# A nanobody against the methyltransferase RsmD

A loop leucine, flanked by a glutamate and a lysine, marks this site on 16S rRNA (guanine(966)-N(2))-methyltransferase RsmD from unclassified Candidatus Omnitrophota.

Target sequence: MRILSGELKGRNILSLQGIRPVSERVRKSCFDILGSQVKDKKILDLFAGSGSLGFEAISRGGRECVFIDSQRRVLSVVEKNISCLGLELKTRAYLKDSFQAVKDFSMAKASFDLVFLDPPYYRGMLTKSLQQLGEYDIVSPSGYLVAFCYQKDPFVDEIGGFSLLVNKNYGQTLLLIYRKD

Starting nanobody: QVQLQESGGGLVQAGGSLRLSCAASGNLRILLVVGWYRQAPGKERELVASINDRGITDYADSVKGRFTISRDNAKNTVYLQMNSLKPEDTAVYYCAARGKEGKVLNPYDYYNSVYWGQGTQVTVSS

This is the structural model for those sequences.
């Protein structure tokens, strides 16, 4: 798959068999909606997969990105992409459970302006993530959460100190964008 | 342990050139990436240029076409060639590096994952 816009436009992102990234159509639409909100932002990609969301954000002018994935073979692909793109001083990759990573960041007093949530499609995973992000205060004031889930997954307009701004349906995928109150 | 020592800073007239050097006390090949940051008074450090162990470079937009980063593994040194200097390039320039091995980056230790030099002043007069 490839980066769609910005400084790295047209560059390839290595992926791993069995991991399905957000489609180019959905990714394009997501970043068209975000617009200039990406520029100079500290980004967290909590369920990184191939890292396509985080790399697109960096290409479009994001300041830095942290990638989290709990699977060694998945994170190794992210690390390879970082090396091939020359992004080692703008990015970090951590092998960690995403919920533990949020706690660790809170203890370190880390703050992120833009958080991507593309968790495995298990019931309640999105709700649990939003509640935790409200509890552990790692999202900057007026920061954004960008979530992807199945169209049948339940969601609410308000949770964890976040308010829903965008609900866009792409068939089997919903894009939800929340802002920190 | 890696120690980084910058040199080559100084006063230069606008339009001039300087070459910064960053000497590493260890084997440069153990470093995943080496880069240059700069910090003007009252501003945050910003990444200027980096070169990884594959030779892939990254530059800030403000310096593209004017600055060139390179590495000489035989001399354990990374260079920043700065051409067509402008007064806004005035800053303290810091060498920074990250190692290939033992990167157990607990998010709690986030800021300790990079080795920093002491800095060298670059002043560009109008």
């Amino acid at each position: 798959m490839r980066i769609l816009s910005g400084e790295l436009k047209g560059r390839n992102i290595l992926s791993l068999q069995g991991i399905r990234p957000v489609s180019e159509r959905v990714r394009k639409s997501c970043f068209d909606i975000l617009g200039s909100q990406v520029k100079d932002k500290k980004i967290l990609d909590l369920f990184a997969g191939s890292g396509s969301l985080g790399f697109e954000a960096i290409s479009r002018g994001g300041r830095e990105c942290v990638f989290i994935d709990s699977q060694r073979r998945v994170l190794s692909v992210v690390e390879k992409n970082i090396s091939c793109l020359g992004l080692e001083l703008k990015t970090r990759a951590y092998l960690k459970d995403s919920f533990q990573a949020v706690k660790d960041f809170s203890m370190a007093k880390a703050s992120f302006d833009l958080v991507f949530l593309d968790p495995p499609y298990y019931r309640g995973m999105l709700t649990k993530s939003l509640q935790q992000l409200g509890e552990y205060d790692i999202v900057s004031p007026s920061g954004y959460l960008v979530a992807f889930c199945y169209q049948k997954d339940p969601f609410v307009d308000e949770i964890g100190g976040f308010s829903l701004l965008v609900n866009k349906n792409y068939g089997q995928t919903l894009l939800l964008i929340y802002r920190k109150d | 342990q890696v120690q980084l020592q910058e040199s080559g800073g100084g006063l230069v007239q606008a339009g001039g050139s300087l070459r910064l050097s960053c000497a590493a006390s260890g084997n440069l090949r153990i470093l995943l990436v080496v880069g240059w940051y700069r910090q003007a008074p009252g501003k945050e450090r910003e990444l200027v240029a980096s070169i990884n162990d594959r030779g892939i470079t990254d530059y800030a937009d403000s310096v593209k076409g004017r600055f060139t980063i390179s590495r000489d593994n035989a001399k354990n040194t990374v260079y920043l060639q700065m051409n067509s200097l402008k007064p806004e390039d005035t800053a303290v320039y810091y060498c920074a590096a990250r190692g290939k091995e033992g990167k157990v980056l607990n998010p709690y230790d986030y800021y300790n994952s990079v080795y920093w030099g002491q800095g060298t002043q670059v002043t560009v007069s109008s």

All structures, and every verdict on whether a mutation helped or hurt binding, were computed rather than measured. Residues are numbered sequentially along each chain. Each candidate was made from and compared with the incumbent, the best design so far.

## 1. V33N

Val33 in CDR1 rested against target Glu88 and Leu89. Asparagine was predicted to be severely damaging, and no reliable pose emerged. A polar amide probably makes a poor neighbour for that leucine.

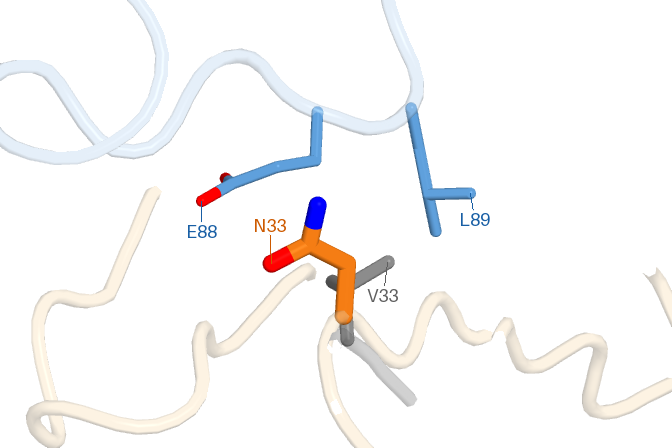
V33N overlaid on the earlier pose near target Glu88 and Leu89 (old side chain gray, new orange, target blue). Only one of the repeated predictions is pictured each time, with dashes for its possible hydrogen bonds; the text counts only contacts that most of the models share.

## 2. G35K+S50T+D58N

Gly35 in CDR1 grazed target Leu89, while in CDR2 Ser50 packed against it and Asp58 paired with target Lys90. The candidate badly underperformed in silico and could not be placed with confidence. Crowding around the leucine is one possible cause.

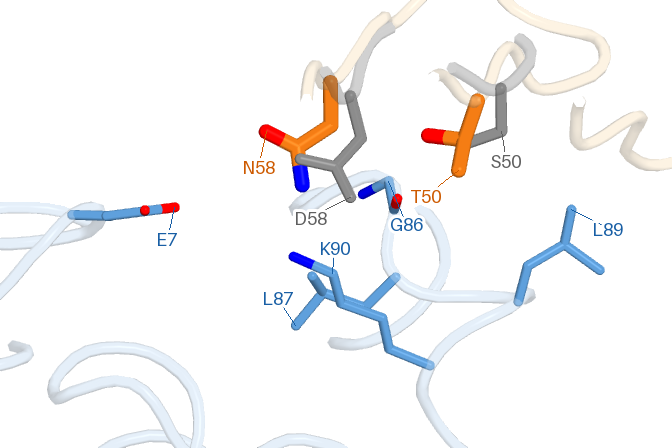
D58N and S50T overlaid on the earlier pose near target Glu7, Leu89 and Lys90.

## 3. Y110F

Tyr110 in CDR3 lay against the target's strand residues Arg92 and Tyr94. Phenylalanine outperformed it in silico and was kept.

The new ring only brushed target Leu89 and Arg92, while binder Tyr108 gained target Asp104. Losing the hydroxyl may make the ring easier to bury, but the contacts do not clearly explain the gain.

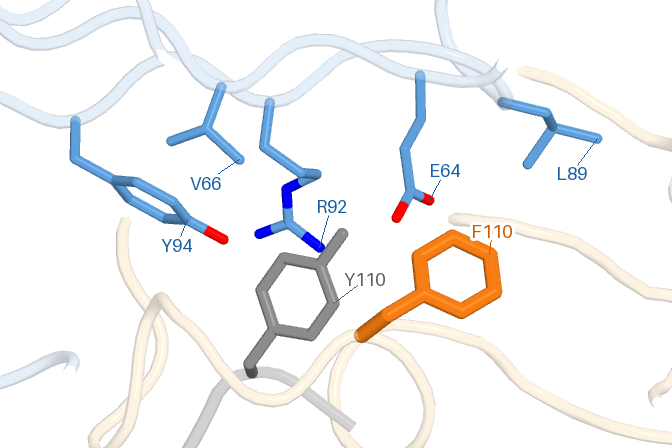
Y110F near target Leu89, Arg92 and Tyr94.

## 4. L105F+V114F

Neither Leu105 nor Val114 in CDR3 touched the target consistently. The pair was predicted to be highly advantageous, giving a new incumbent.

Binder Phe105 met target Tyr94, Lys96, Ala101, Asp104 and Phe105, while binder Phe114 reached target Leu89 and Arg92. The larger rings plausibly filled gaps that the aliphatic side chains left open, though their contributions cannot be separated.

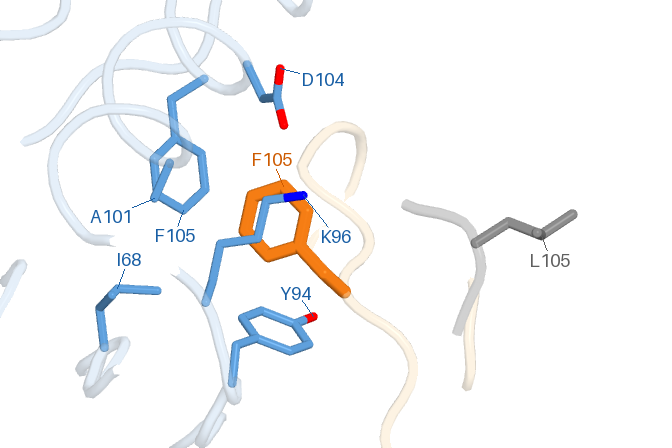
L105F near target Tyr94, Asp104 and Phe105, with the old binder overlaid on the new pose.

## 5. Y108F+F110Y

Binder Tyr108 touched target Ala108. Binder Phe110 by now lay across target Glu64, Val66 and Lys90 through Arg92, with a backbone hydrogen bond to the arginine. This candidate underperformed by a wide computed margin.

Phe108 kept its contact, but Tyr110 retained only packing against target Arg92. That casts suspicion on the restored hydroxyl, in agreement with candidate 3.

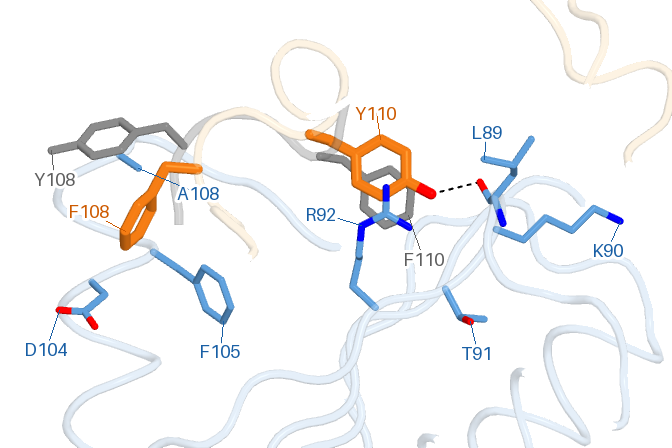
F110Y and Y108F near target Lys90, Arg92 and Ala108.

## 6. R98Y+F105H+N106I

In CDR3, Arg98 hydrogen-bonded to the backbone of target Glu88, Phe105 covered the patch around target Tyr94, and Asn106 skimmed that tyrosine. The mutations were predicted to do heavy damage.

Tyr98 lacked the hydrogen bond, and neither His105 nor Ile106 held a contact. Two anchoring points seem to have gone at once.

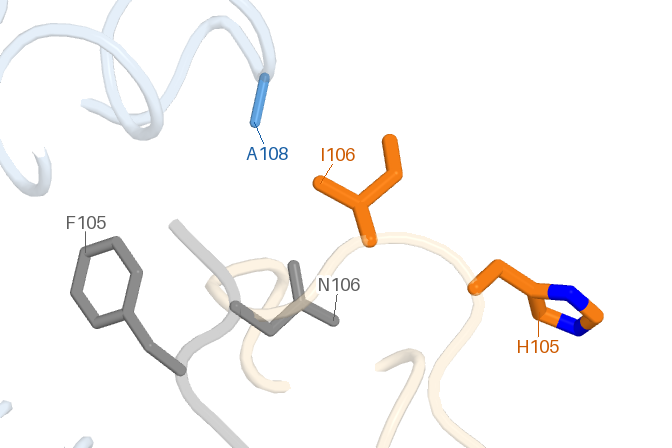
F105H and N106I with target Ala108, the old binder overlaid on the new pose.

## 7. N106M+F110Q+S113E

Binder Asn106 lightly touched target Tyr94, Phe110 spanned the target's strands, and Ser113 hydrogen-bonded to target Arg92. In silico, the incumbent far outperformed this candidate.

Glu113 formed a salt bridge with the arginine and Met106 grazed target Asp104, but Gln110 kept only its backbone hydrogen bond. The charge pair apparently could not replace the ring's packing.

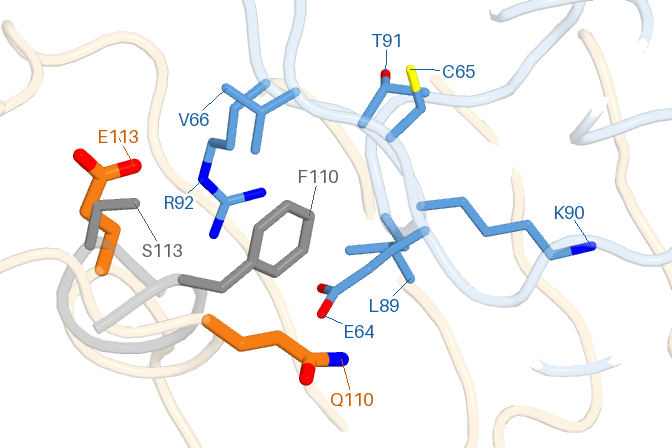
F110Q and S113E near target Glu64, Val66 and Arg92.

## 8. N52S+F114E

Asn52 in CDR2 hydrogen-bonded to target Glu88 and the Ser83 backbone, while binder Phe114 leaned on target Leu89 and Arg92. The predicted damage was large, leaving no trustworthy pose. Serine may be too short for those bonds, and glutamate would put a charge beside the leucine.

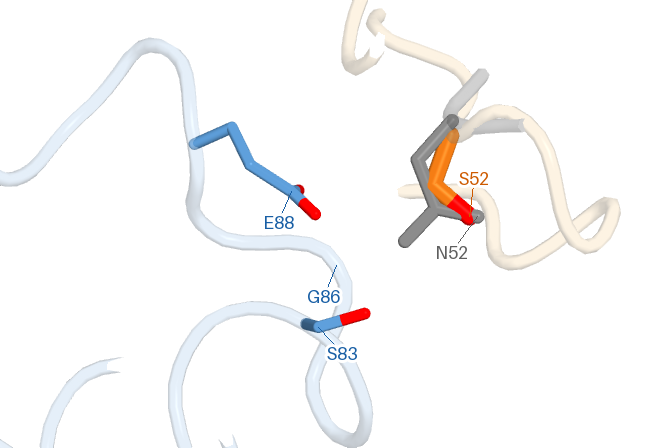
N52S overlaid on the earlier pose near target Ser83, Gly86 and Glu88.

## 9. V33H+R98K+Y111N

Binder Val33 touched target Glu88 and Leu89, Arg98 bonded to that glutamate's backbone, and Tyr111 bonded to target Glu64. The candidate underperformed sharply in silico. With no dependable pose the cause is unclear, though histidine may be too bulky or polar beside the leucine.

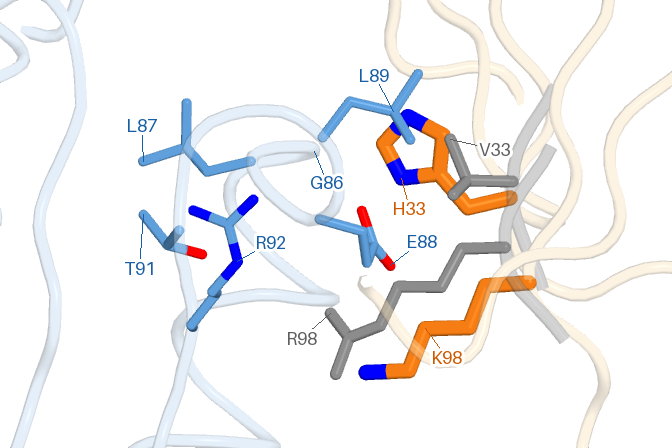
R98K and V33H near target Glu88, Leu89 and Arg92.

## 10. V33A+R54K+I56V

Binder Val33 sat against target Glu88 and Leu89. In CDR2, Arg54 brushed target Ser83 and Cys84, and Ile56 contacted target Cys84 and Gly86. Predicted to be advantageous, the combination was carried forward.

Ala33 preserved both contacts, Lys54 hydrogen-bonded to target Ser83, and Val56 settled on target Leu85 and Gly86. Smaller side chains may fit this helix end and loop better, but no single mutation can be credited.

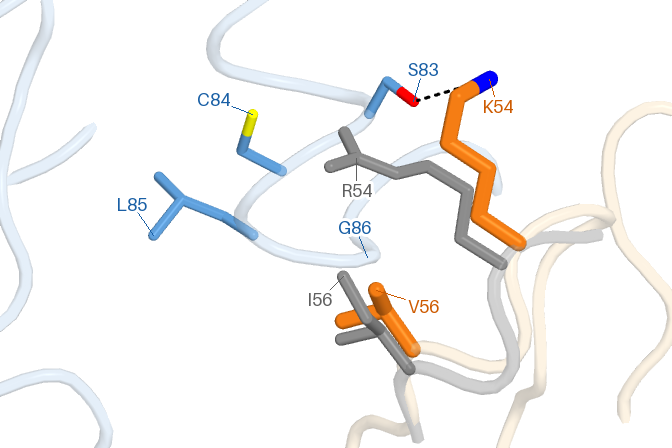
I56V and R54K near target Ser83 through Gly86.

## 11. R98K+P107L+F114A

Binder Arg98 bonded to the backbones of target Glu88 and Thr91. Further along CDR3, Pro107 lay on the target helix at Asp104, Phe105 and Ala108, and Phe114 on target Leu89 and Arg92. The set was predicted to be very damaging.

Lys98 maintained the hydrogen bonds, whereas Leu107 and Ala114 disengaged, so lost packing is the likelier cause.

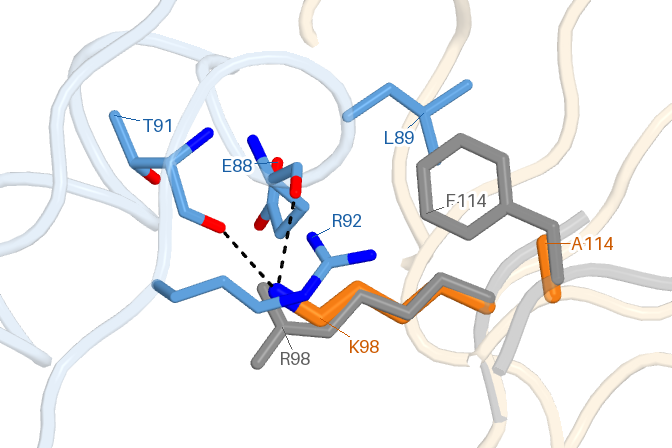
R98K and F114A near target Glu88, Leu89, Thr91 and Arg92.

## 12. N52Q+S113D+F114L

Binder Asn52 bridged target Ser83 and Glu88, Ser113 bonded to target Arg92, and Phe114 covered that arginine and target Leu89. The candidate greatly underperformed in silico.

Gln52 lost its hydrogen bonds and touched target Gly86 instead, and Leu114 made only glancing contacts. A salt bridge from Asp113 to the arginine seemingly did not offset the poorer fit.

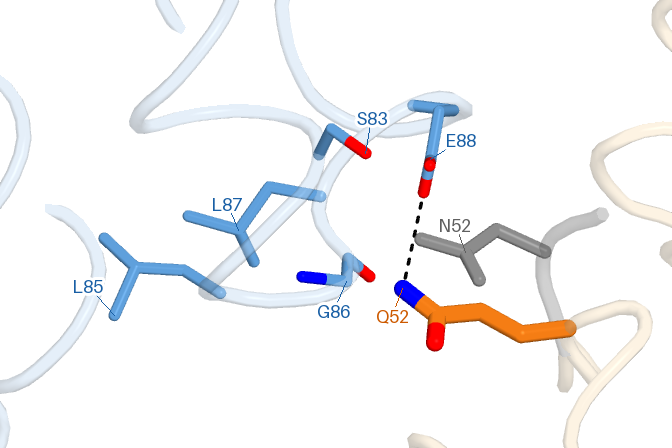
N52Q near target Ser83, Gly86 and Glu88.

## 13. G35T+S50T+F114Y

Binder Gly35, Ser50 and Phe114 all bordered target Leu89, the glycine only faintly. Severe damage was predicted, with no credible pose. Each mutation added bulk, which may have overfilled the space around the leucine.

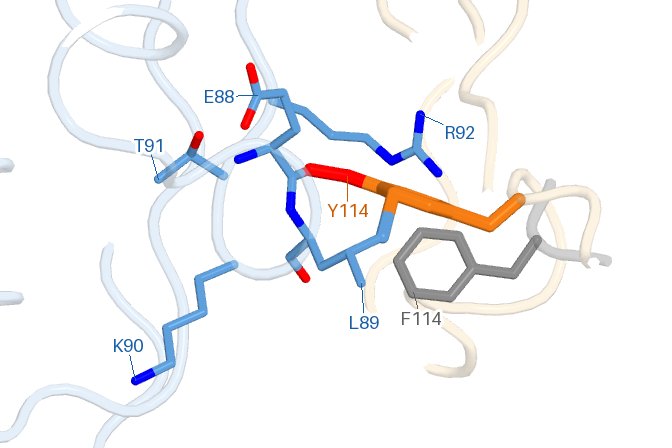
F114Y near target Leu89 and Arg92.

## 14. D58N+V104G+Y108G

Binder Asp58 paired with target Lys90 but also sat near the like-charged target Glu7. In CDR3, Val104 grazed target Tyr94 and Tyr108 touched target Ala108. This candidate outperformed the incumbent in silico and replaced it.

Asn58 hydrogen-bonded to the backbones of target Leu85 and Gly86, binder Asn112 gained a bond to target Arg92, and the glycines made little contact. Exchanging a conflicted charge for backbone bonds is a plausible reason, although D58N was never tested alone.

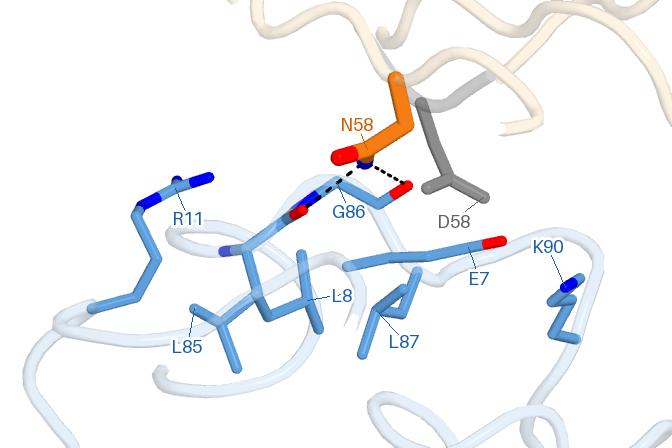
D58N near target Glu7, Leu85, Gly86 and Lys90.

## 15. S50M+K54N

Binder Ser50 now only skimmed target Gly86 and Leu89, and Lys54 bonded to target Ser83. The pair was predicted to be damaging.

Met50 packed against target Gly86, Leu87 and Leu89, and Asn54 kept the hydrogen bond. However, binder Phe110 lost target Val66 and binder Asn112 lost its bond, suggesting that the extra bulk in CDR2 unsettled CDR3.

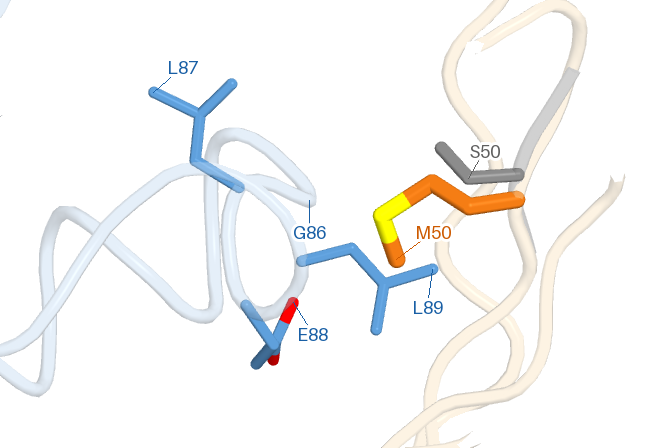
S50M near target Gly86 through Leu89.

## 16. F105L+F110Y+Y111G

Binder Phe105 contacted target Val66, Arg92, Tyr94 and Phe105. Binder Phe110 spanned the target's strands, and Tyr111 bonded to target Glu64. The candidate underperformed in silico.

Leu105 made only light contact, Tyr110 shifted toward target Tyr94 without its backbone bond, and Gly111 held no contact. Weaker CDR3 packing probably contributed.

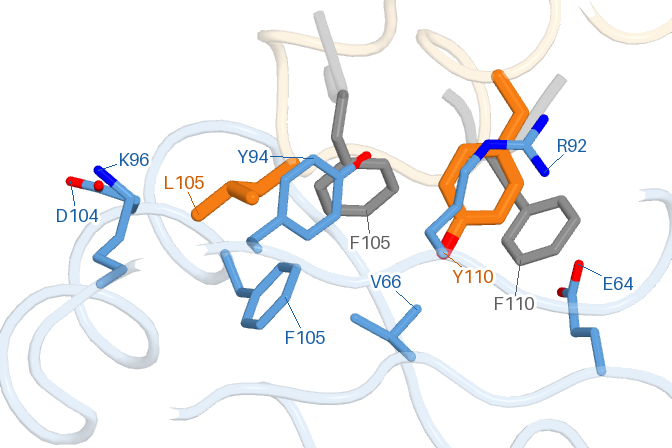
F110Y and F105L near target Val66, Arg92 and Tyr94.

## The final design

Candidate 14 was best overall and far outperformed the start in silico, carrying V33A+R54K+I56V+D58N+V104G+L105F+Y108G+Y110F+V114F.

Final sequence: QVQLQESGGGLVQAGGSLRLSCAASGNLRILLAVGWYRQAPGKERELVASINDKGVTNYADSVKGRFTISRDNAKNTVYLQMNSLKPEDTAVYYCAARGKEGKGFNPGDFYNSFYWGQGTQVTVSS

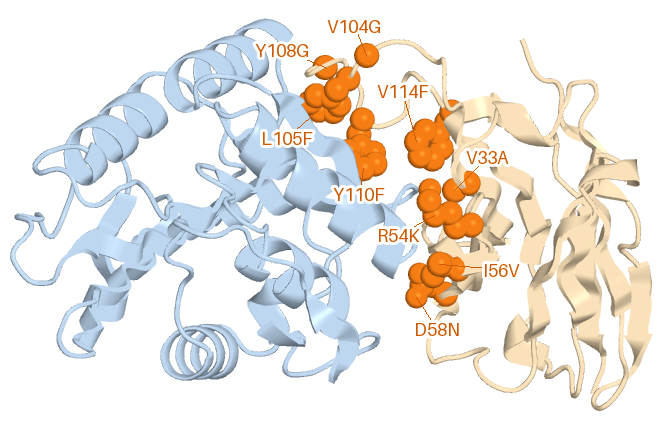
The final complex, with the target pale blue, the binder pale orange and mutated side chains as orange spheres.

## What this target wants

The predictions favor phenylalanine at binder positions 105, 110 and 114, covering target Val66, Leu89, Arg92 and Tyr94, with Pro107 against the neighbouring helix. Only the preference at 110 was isolated. Around target Leu89, they favor a small nonpolar residue at binder position 33 and little bulk at 35 and 50.

The favored polar contacts often involve the target's backbone: binder Asn52 to Ser83, Asn58 to Leu85 and Gly86, and Arg98 to Glu88 and Thr91.

The predictions argue against asparagine at binder position 33 and tyrosine at 110. On the weaker evidence of combined mutations, they also discourage crowding target Leu89, changing the length of binder Asn52, or trading aromatic packing for a salt bridge to target Arg92.